The target was a DUF503 domain-containing protein from Peptoniphilus, and the sequence used may represent a single domain of it.

Target sequence: MREYHKRRMKMKRFIVALSFSVRLYMSDSLKDKRRMRQKIATGLKNSFNLSIKETADHELLNYITFTAAYVALDAREGEEFVEKCRRAVEEIALGEGELARYDWDMINYSHEQDF

The site lay mainly across β-strands, with adjoining loops and part of a helix. A 68-residue minibinder met it with two helices.

Starting binder sequence: NKLIEEAIDAAIENVKGDSKGIYELERLLKAQPERAEKIKKAISVLEGQKDYHLDVIAILEELLEALQ

Structure prediction before any mutation:
Amino acid sequence: MREYHKRRMKMKRFIVALSFSVRLYMSDSLKDKRRMRQKIATGLKNSFNLSIKETADHELLNYITFTAAYVALDAREGEEFVEKCRRAVEEIALGEGELARYDWDMINYSHEQDF
Amino acid sequence: NKLIEEAIDAAIENVKGDSKGIYELERLLKAQPERAEKIKKAISVLEGQKDYHLDVIAILEELLEALQ
């Protein structure tokens, strides 16, 4: 069997690894930070199938840092997710904070599977 | 790669949350059989979410191994 035929049957998968931070304009308490952290995590999980957790800056009352992962079937879906997720975070934070950092990497992972 | 490792940790935490929710719902199913259809539907939703996070973990762990 020629390698060309095997490569055509290969399932392509992409994963978006995302790290972002939200700065709160007027957060003076852990309660304010926890409320916004929950609002963001819940809002994104309602909109997307993603894994998400606060992963850094736990000591800051006005700065929340998340890490997330999203599985895409192709690069276009991954790019769409990156754009839509950025807008979703900005909308959730609107009026209370701003997106201070938004870093992502789209990783191609090939999975061979007989069809 | 720190970003990939952090993403794995996020998915693991989400698996733990869904597993706990399933456990609590299974206990509720035994206690309130008259609501069985609603409770089973909720369990099915959490099982689907858990499966997604498990897929994320598997993909990212394989990627880390390949980057060795």

All structures and outcomes here were computed rather than measured, so every statement about binding is a prediction. Each round made replacements in the template, the best design so far, and was judged against it. Only improvements were carried forward.

Round 1 tried A7S in the binder's first helix, and predicted binding went down. The alanine had lightly touched target T67, A68 and A69, while the serine variant could not be placed reliably. A hydroxyl may have been costly to bury there without a hydrogen-bond partner.

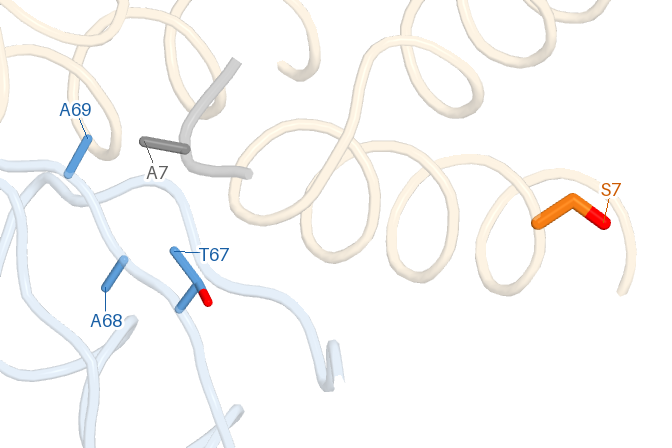
A7S is overlaid on the template's pose near target T67, A68 and A69, with the old side chain gray, the new one orange and target residues blue. Each close-up shows one of several predicted models, with close polar atoms joined by dashes; some don't hold up in repeat predictions, and the text doesn't count them.

The round 2 variant, N14E with E62K, was predicted to bind far better and became the template. In the first helix, binder E14 kept the asparagine's hydrogen bond to the backbone of target I52, and added packing against target S51 and a salt bridge to target K45. In the second helix, binder K62 only grazed target H111 and D114, where the glutamate had made no steady contact. The new charge pair seemed the likelier cause, although the replacements were not tested separately.

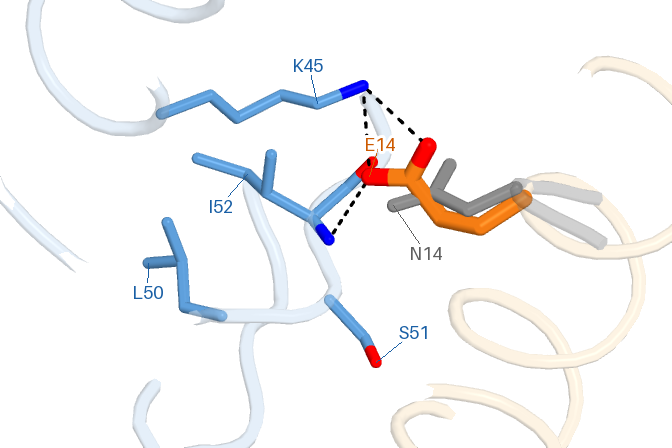
N14E is shown with target K45, L50, S51 and I52.

In round 3, A10Q and E13Q rendered the modelled binder far less sticky toward the target. Binder A10 had rested against target I52 and K53, and binder E13 against that same lysine. No dependable arrangement emerged for the variant. Glutamine may have been too large for the alanine's place, but either change could have contributed.

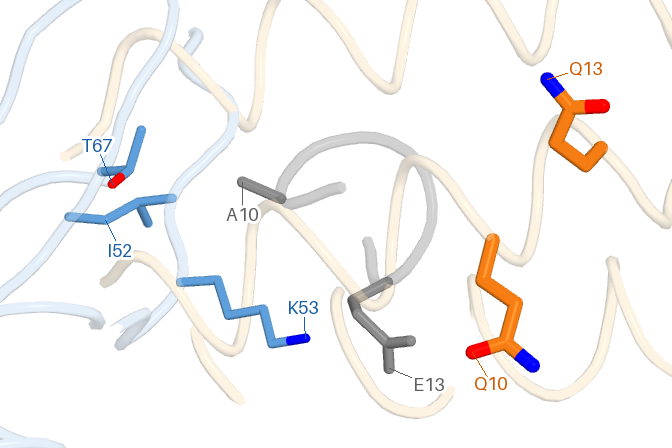
A10Q and E13Q are overlaid on the template's pose beside target I52, K53 and T67.

With E14Y in round 4, predicted binding fell steeply. Tyrosine could not reproduce the glutamate's salt bridge to target K45, and the binder's placement became uncertain. This lone replacement suggested that the acid mattered, though the ring's bulk might also have interfered.

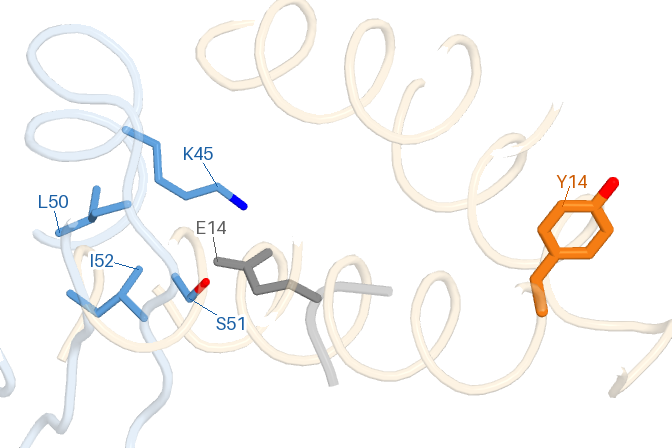
E14Y is superimposed on the template's pose near target K45, S51 and I52.

The round 5 variant, A7K with K62R, was expected to bind far worse. Its modelled position was too doubtful to assign contacts. Arginine preserved the charge at binder position 62, on the fringe of the interface, so suspicion fell on the long, charged lysine introduced where a methyl group had faced target T67 to A69.

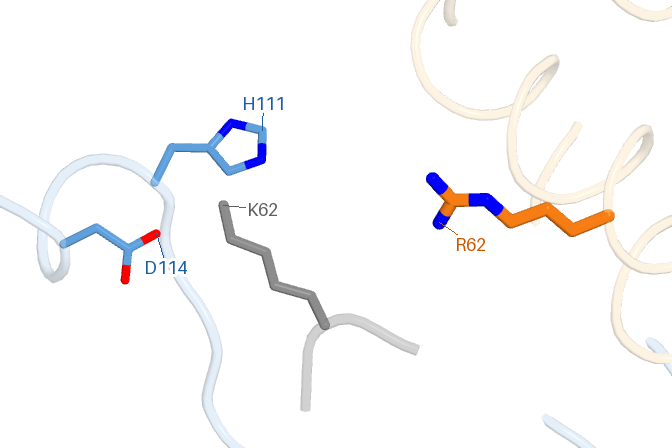
K62R is overlaid on the template's pose beside target H111 and D114.

In round 6, E6F left the binder's predicted grip about the same, and the template stood. The first-helix glutamate had packed against target T67 and hydrogen-bonded to it. Phenylalanine gave up that bond but lay against both target T55 and T67, perhaps an even trade of polar for nonpolar contact.

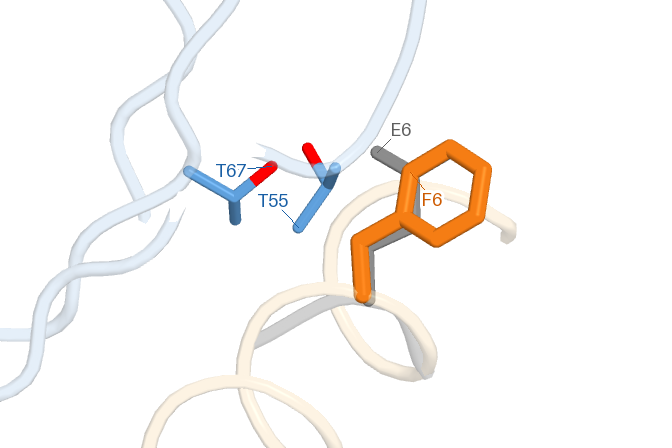
E6F is shown with target T55 and T67.

Round 7 introduced L3H, and computed binding dropped sharply. Near the start of the first helix, the leucine had covered target A17 and S19, whereas histidine yielded no trustworthy complex. A flat, polar ring was probably a poor substitute for an aliphatic group over these small strand residues.

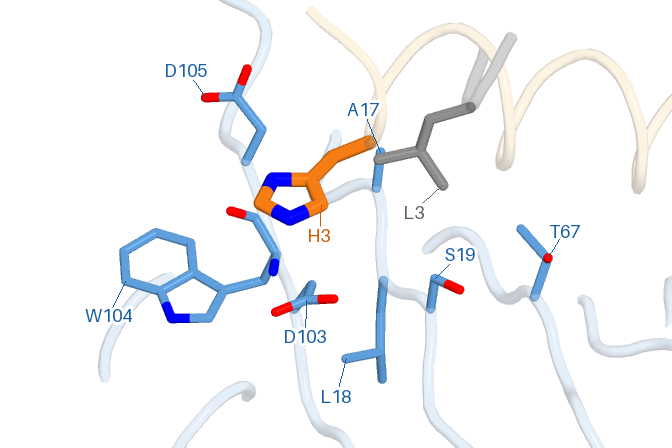
L3H appears among target residues including A17, L18, S19 and D105.

The L63I variant of round 8 was predicted to bind better and became the template. Both side chains reached from the second helix to target I107 and Y109, so the contacts alone did not explain the gain. Isoleucine's different branching may have fitted this hydrophobic patch more closely.

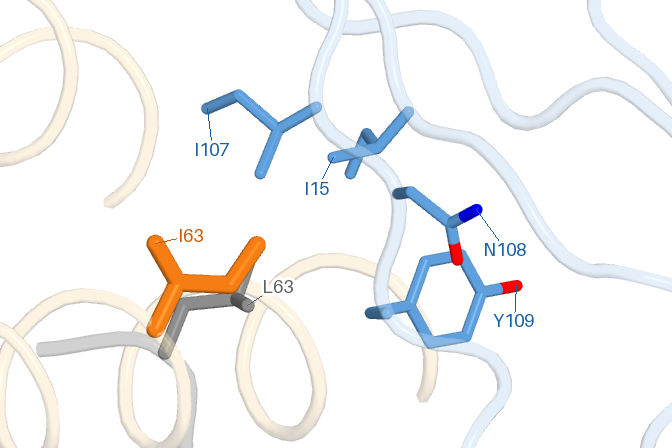
L63I is shown with target I15, I107, N108 and Y109.

In round 9, L3A greatly loosened the binder's predicted hold. The template's leucine had spanned target A17, L18 and S19, and with alanine the binder could not be confidently positioned. Together with L3H, this implied that the position needed both nonpolar character and reach.

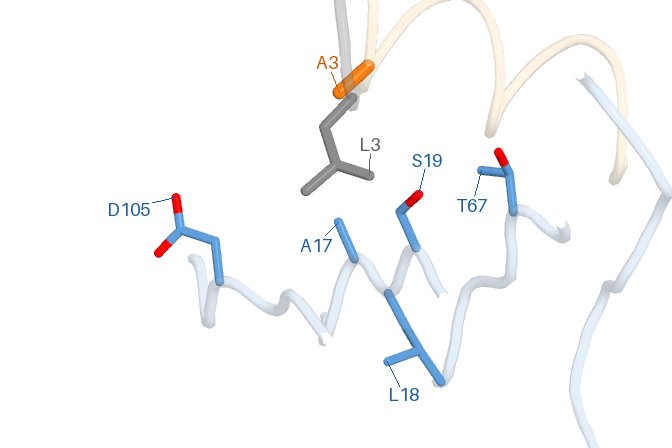
L3A is shown near target A17, L18 and S19.

Round 10 combined E13Y with D55N, and predicted binding rose, so both entered the template. Binder Y13 lay against target K53 as the glutamate had, while binder position 55, in the second helix, made no lasting contact before or after. Elsewhere, binder D9 gained a salt bridge to target K53. Removing a neighbouring acid may have favored that pairing, but neither replacement could be credited alone.

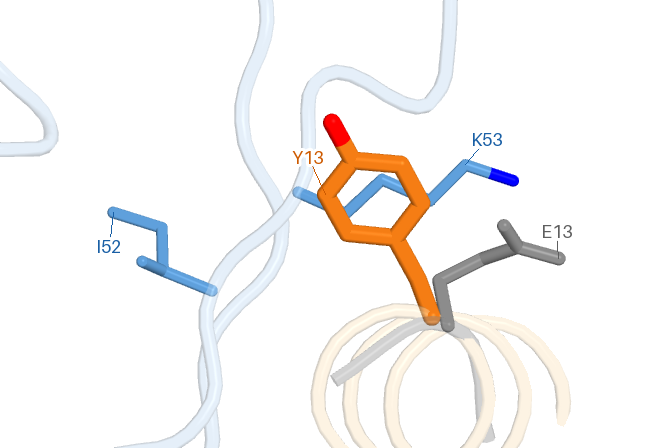
E13Y is shown with target I52 and K53.

The round 11 variant, H53V with L60Y, was computed to bind far worse. In the second helix, binder H53 had packed against target S51 and hydrogen-bonded to it, and binder L60 had met target I15. The variant's placement was unresolved. Valine's side chain could not supply that bond, and tyrosine may have crowded the leucine's space.

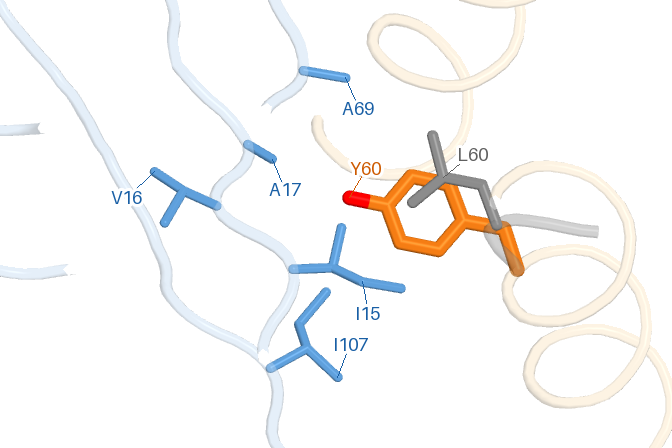
L60Y appears among target I15, V16, A17, A69 and I107.

In round 12, A10L and E14R made the binder much less adherent in the prediction. No reliable complex was obtained, but the old contacts suggested two difficulties. Leucine added bulk against target I52 and K53, and arginine put a positive charge where glutamate had paired with the positive K45 of the target.

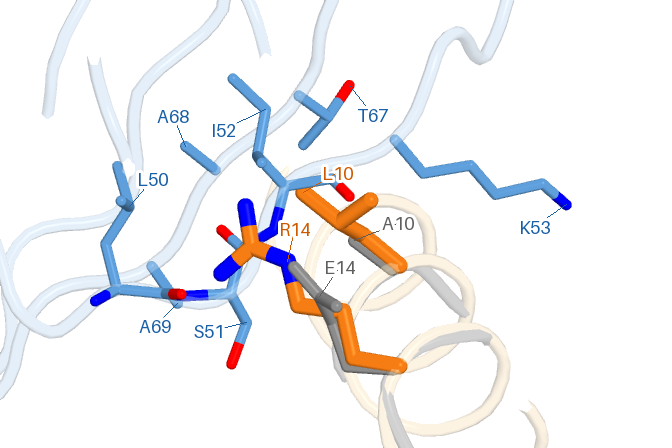
A10L and E14R are overlaid on the template's pose near target S51, I52, K53 and T67.

With I4Y and V56G in round 13, predicted binding declined heavily. Binder Y4 kept the isoleucine's contact with target I107, added packing on target A17 and D105, and hydrogen-bonded to the latter. Binder V56 had brushed target I15, S51, A69 and V71, of which glycine still brushed I15 and V71. Binder A10 also lost its packing on target K53. Glycine may have destabilized the second helix or left a cavity, or the tyrosine may have shifted the first helix despite its added contacts.

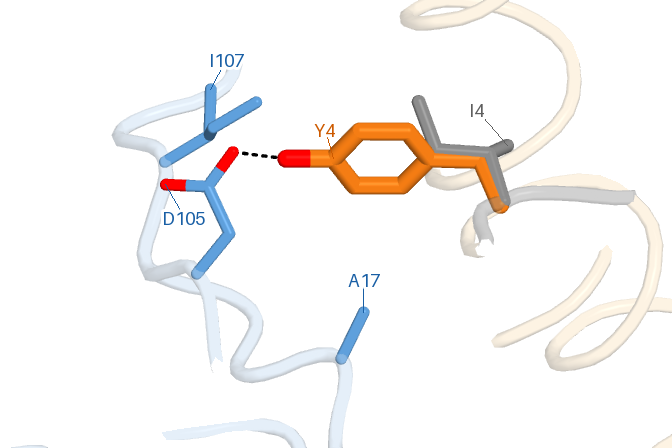
I4Y is shown with target A17, D105 and I107.

The round 14 variant, I59K with I63M, was predicted to bind much more weakly. Binder I59 had nestled against target I15, V71 and Y109, and binder I63 against target I107 and Y109. The new contacts could not be established. Burying a charge on this nonpolar surface was a plausible penalty, although the flexible methionine might have added to it.

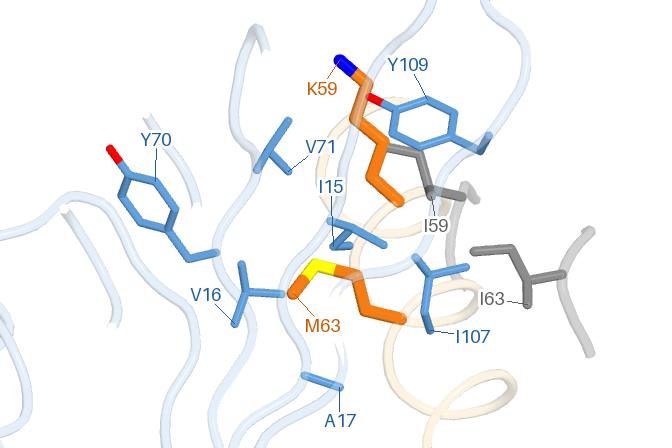
I59K and I63M are superimposed on the template's pose near target I15, V71, I107 and Y109.

In round 15, E14L and I59A left the modelled binder far less sticky. Binder L14 packed against target S51 and I52 but lacked the glutamate's salt bridge and backbone hydrogen bond. Binder A59 still met target I15 and Y109 but no longer V71. Binder E6 also lost its packing on target T55, and binder D9 its bridge to target K53, suggesting that the disturbance had spread along the interface.

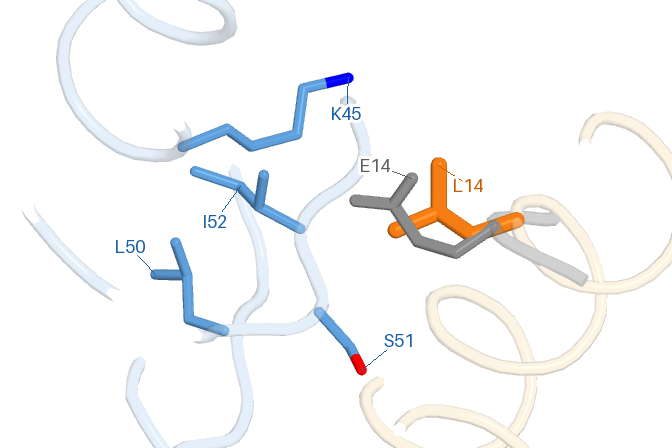
E14L is shown with target K45, L50, S51 and I52.

Round 16 tested Y13S, and predicted binding stayed about level, so the template kept its tyrosine. Serine also packed against target K53. The aromatic ring therefore seemed dispensable, and unlikely by itself to explain the outcome of round 10.

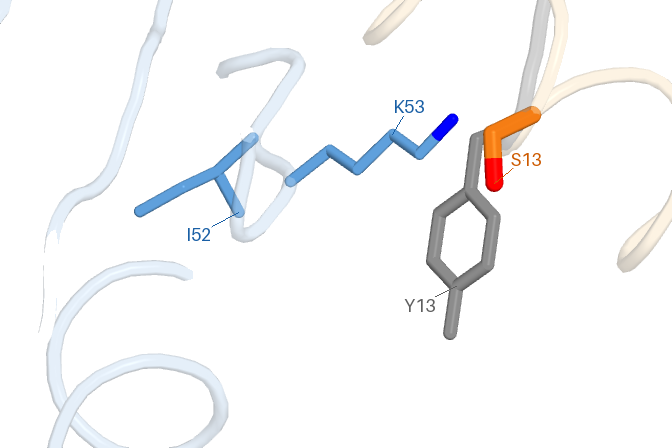
Y13S is shown beside target I52 and K53.

The round 17 variant, E6Q with A10G, was expected to bind far worse. Binder Q6 still lay against target T55 and T67 but lost the hydrogen bond to the latter. Binder G10 merely skimmed target K53, where alanine had packed on both I52 and K53, and the salt bridge from binder D9 disappeared. Since E6F had shed the same hydrogen bond with little effect, glycine was the likelier cause.

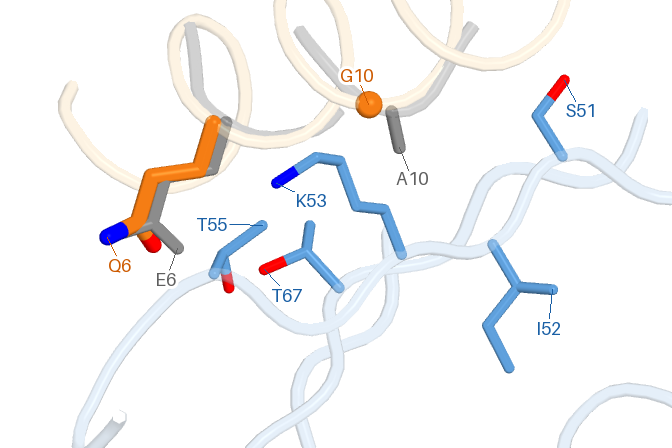
E6Q and A10G are shown with target I52, K53, T55 and T67.

In round 18, A11N and E14G greatly weakened the binder's predicted hold. Binder A11 had made glancing contact with target S51, and the variant could not be seated with confidence. Glycine removed the carboxylate that had engaged target K45 and I52 and may have loosened the helix, while the asparagine's share remained unknown.

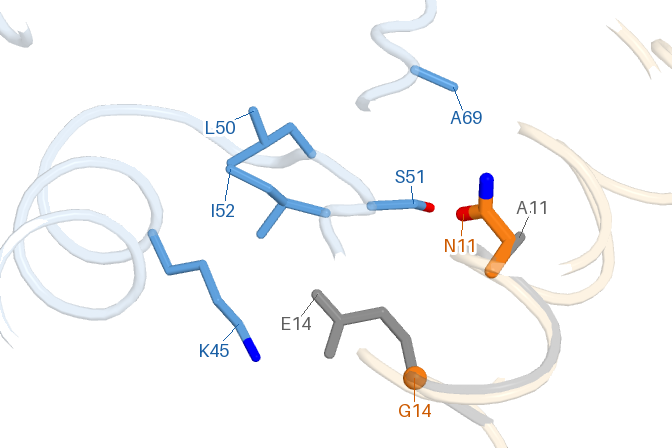
A11N and E14G are overlaid on the template's pose near target K45, S51, I52 and A69.

The best design was the template established in round 10. It carried E13Y, N14E, D55N, E62K and L63I, had a confidently modelled interface, and was predicted to bind far better than the starting binder.

Final binder sequence: NKLIEEAIDAAIYEVKGDSKGIYELERLLKAQPERAEKIKKAISVLEGQKDYHLNVIAILEKILEALQ

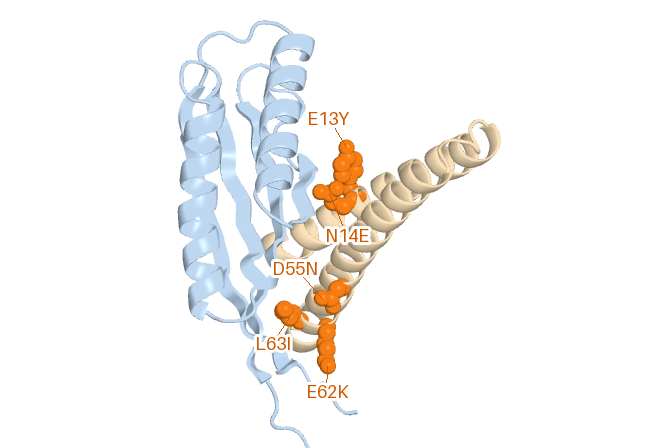
The final complex is shown with the target pale blue, the binder pale orange and the side chains that differ from the start as orange spheres.

Overall, the predictions favored aliphatic packing across the target's strands, secured by well-placed polar contacts. On the binder's first helix, the clearest preferences were glutamate at position 14, for target K45 and the I52 backbone, and leucine at position 3, for target A17 to S19. Binder I4 covered target I107, binder D9 paired with target K53, and alanine remained the best residue tried at binder positions 7 and 10. Binder positions 6 and 13 each tolerated a very different side chain.

On the second helix, the favored design set binder I59, L60 and I63 against the patch formed by target I15, V71, I107 and Y109, with isoleucine preferred to leucine at position 63. Binder H53 hydrogen-bonded to target S51, and binder Y52, which was never varied, to the backbone of target N49 and V71.

The predictions argued against giving up the binder's E14, shrinking L3 or making it polar, and placing polar groups at position 7. On the less direct evidence of paired replacements, they also discouraged added bulk at binder position 10, charge or lost bulk at 59, and glycine along the binding face of either helix.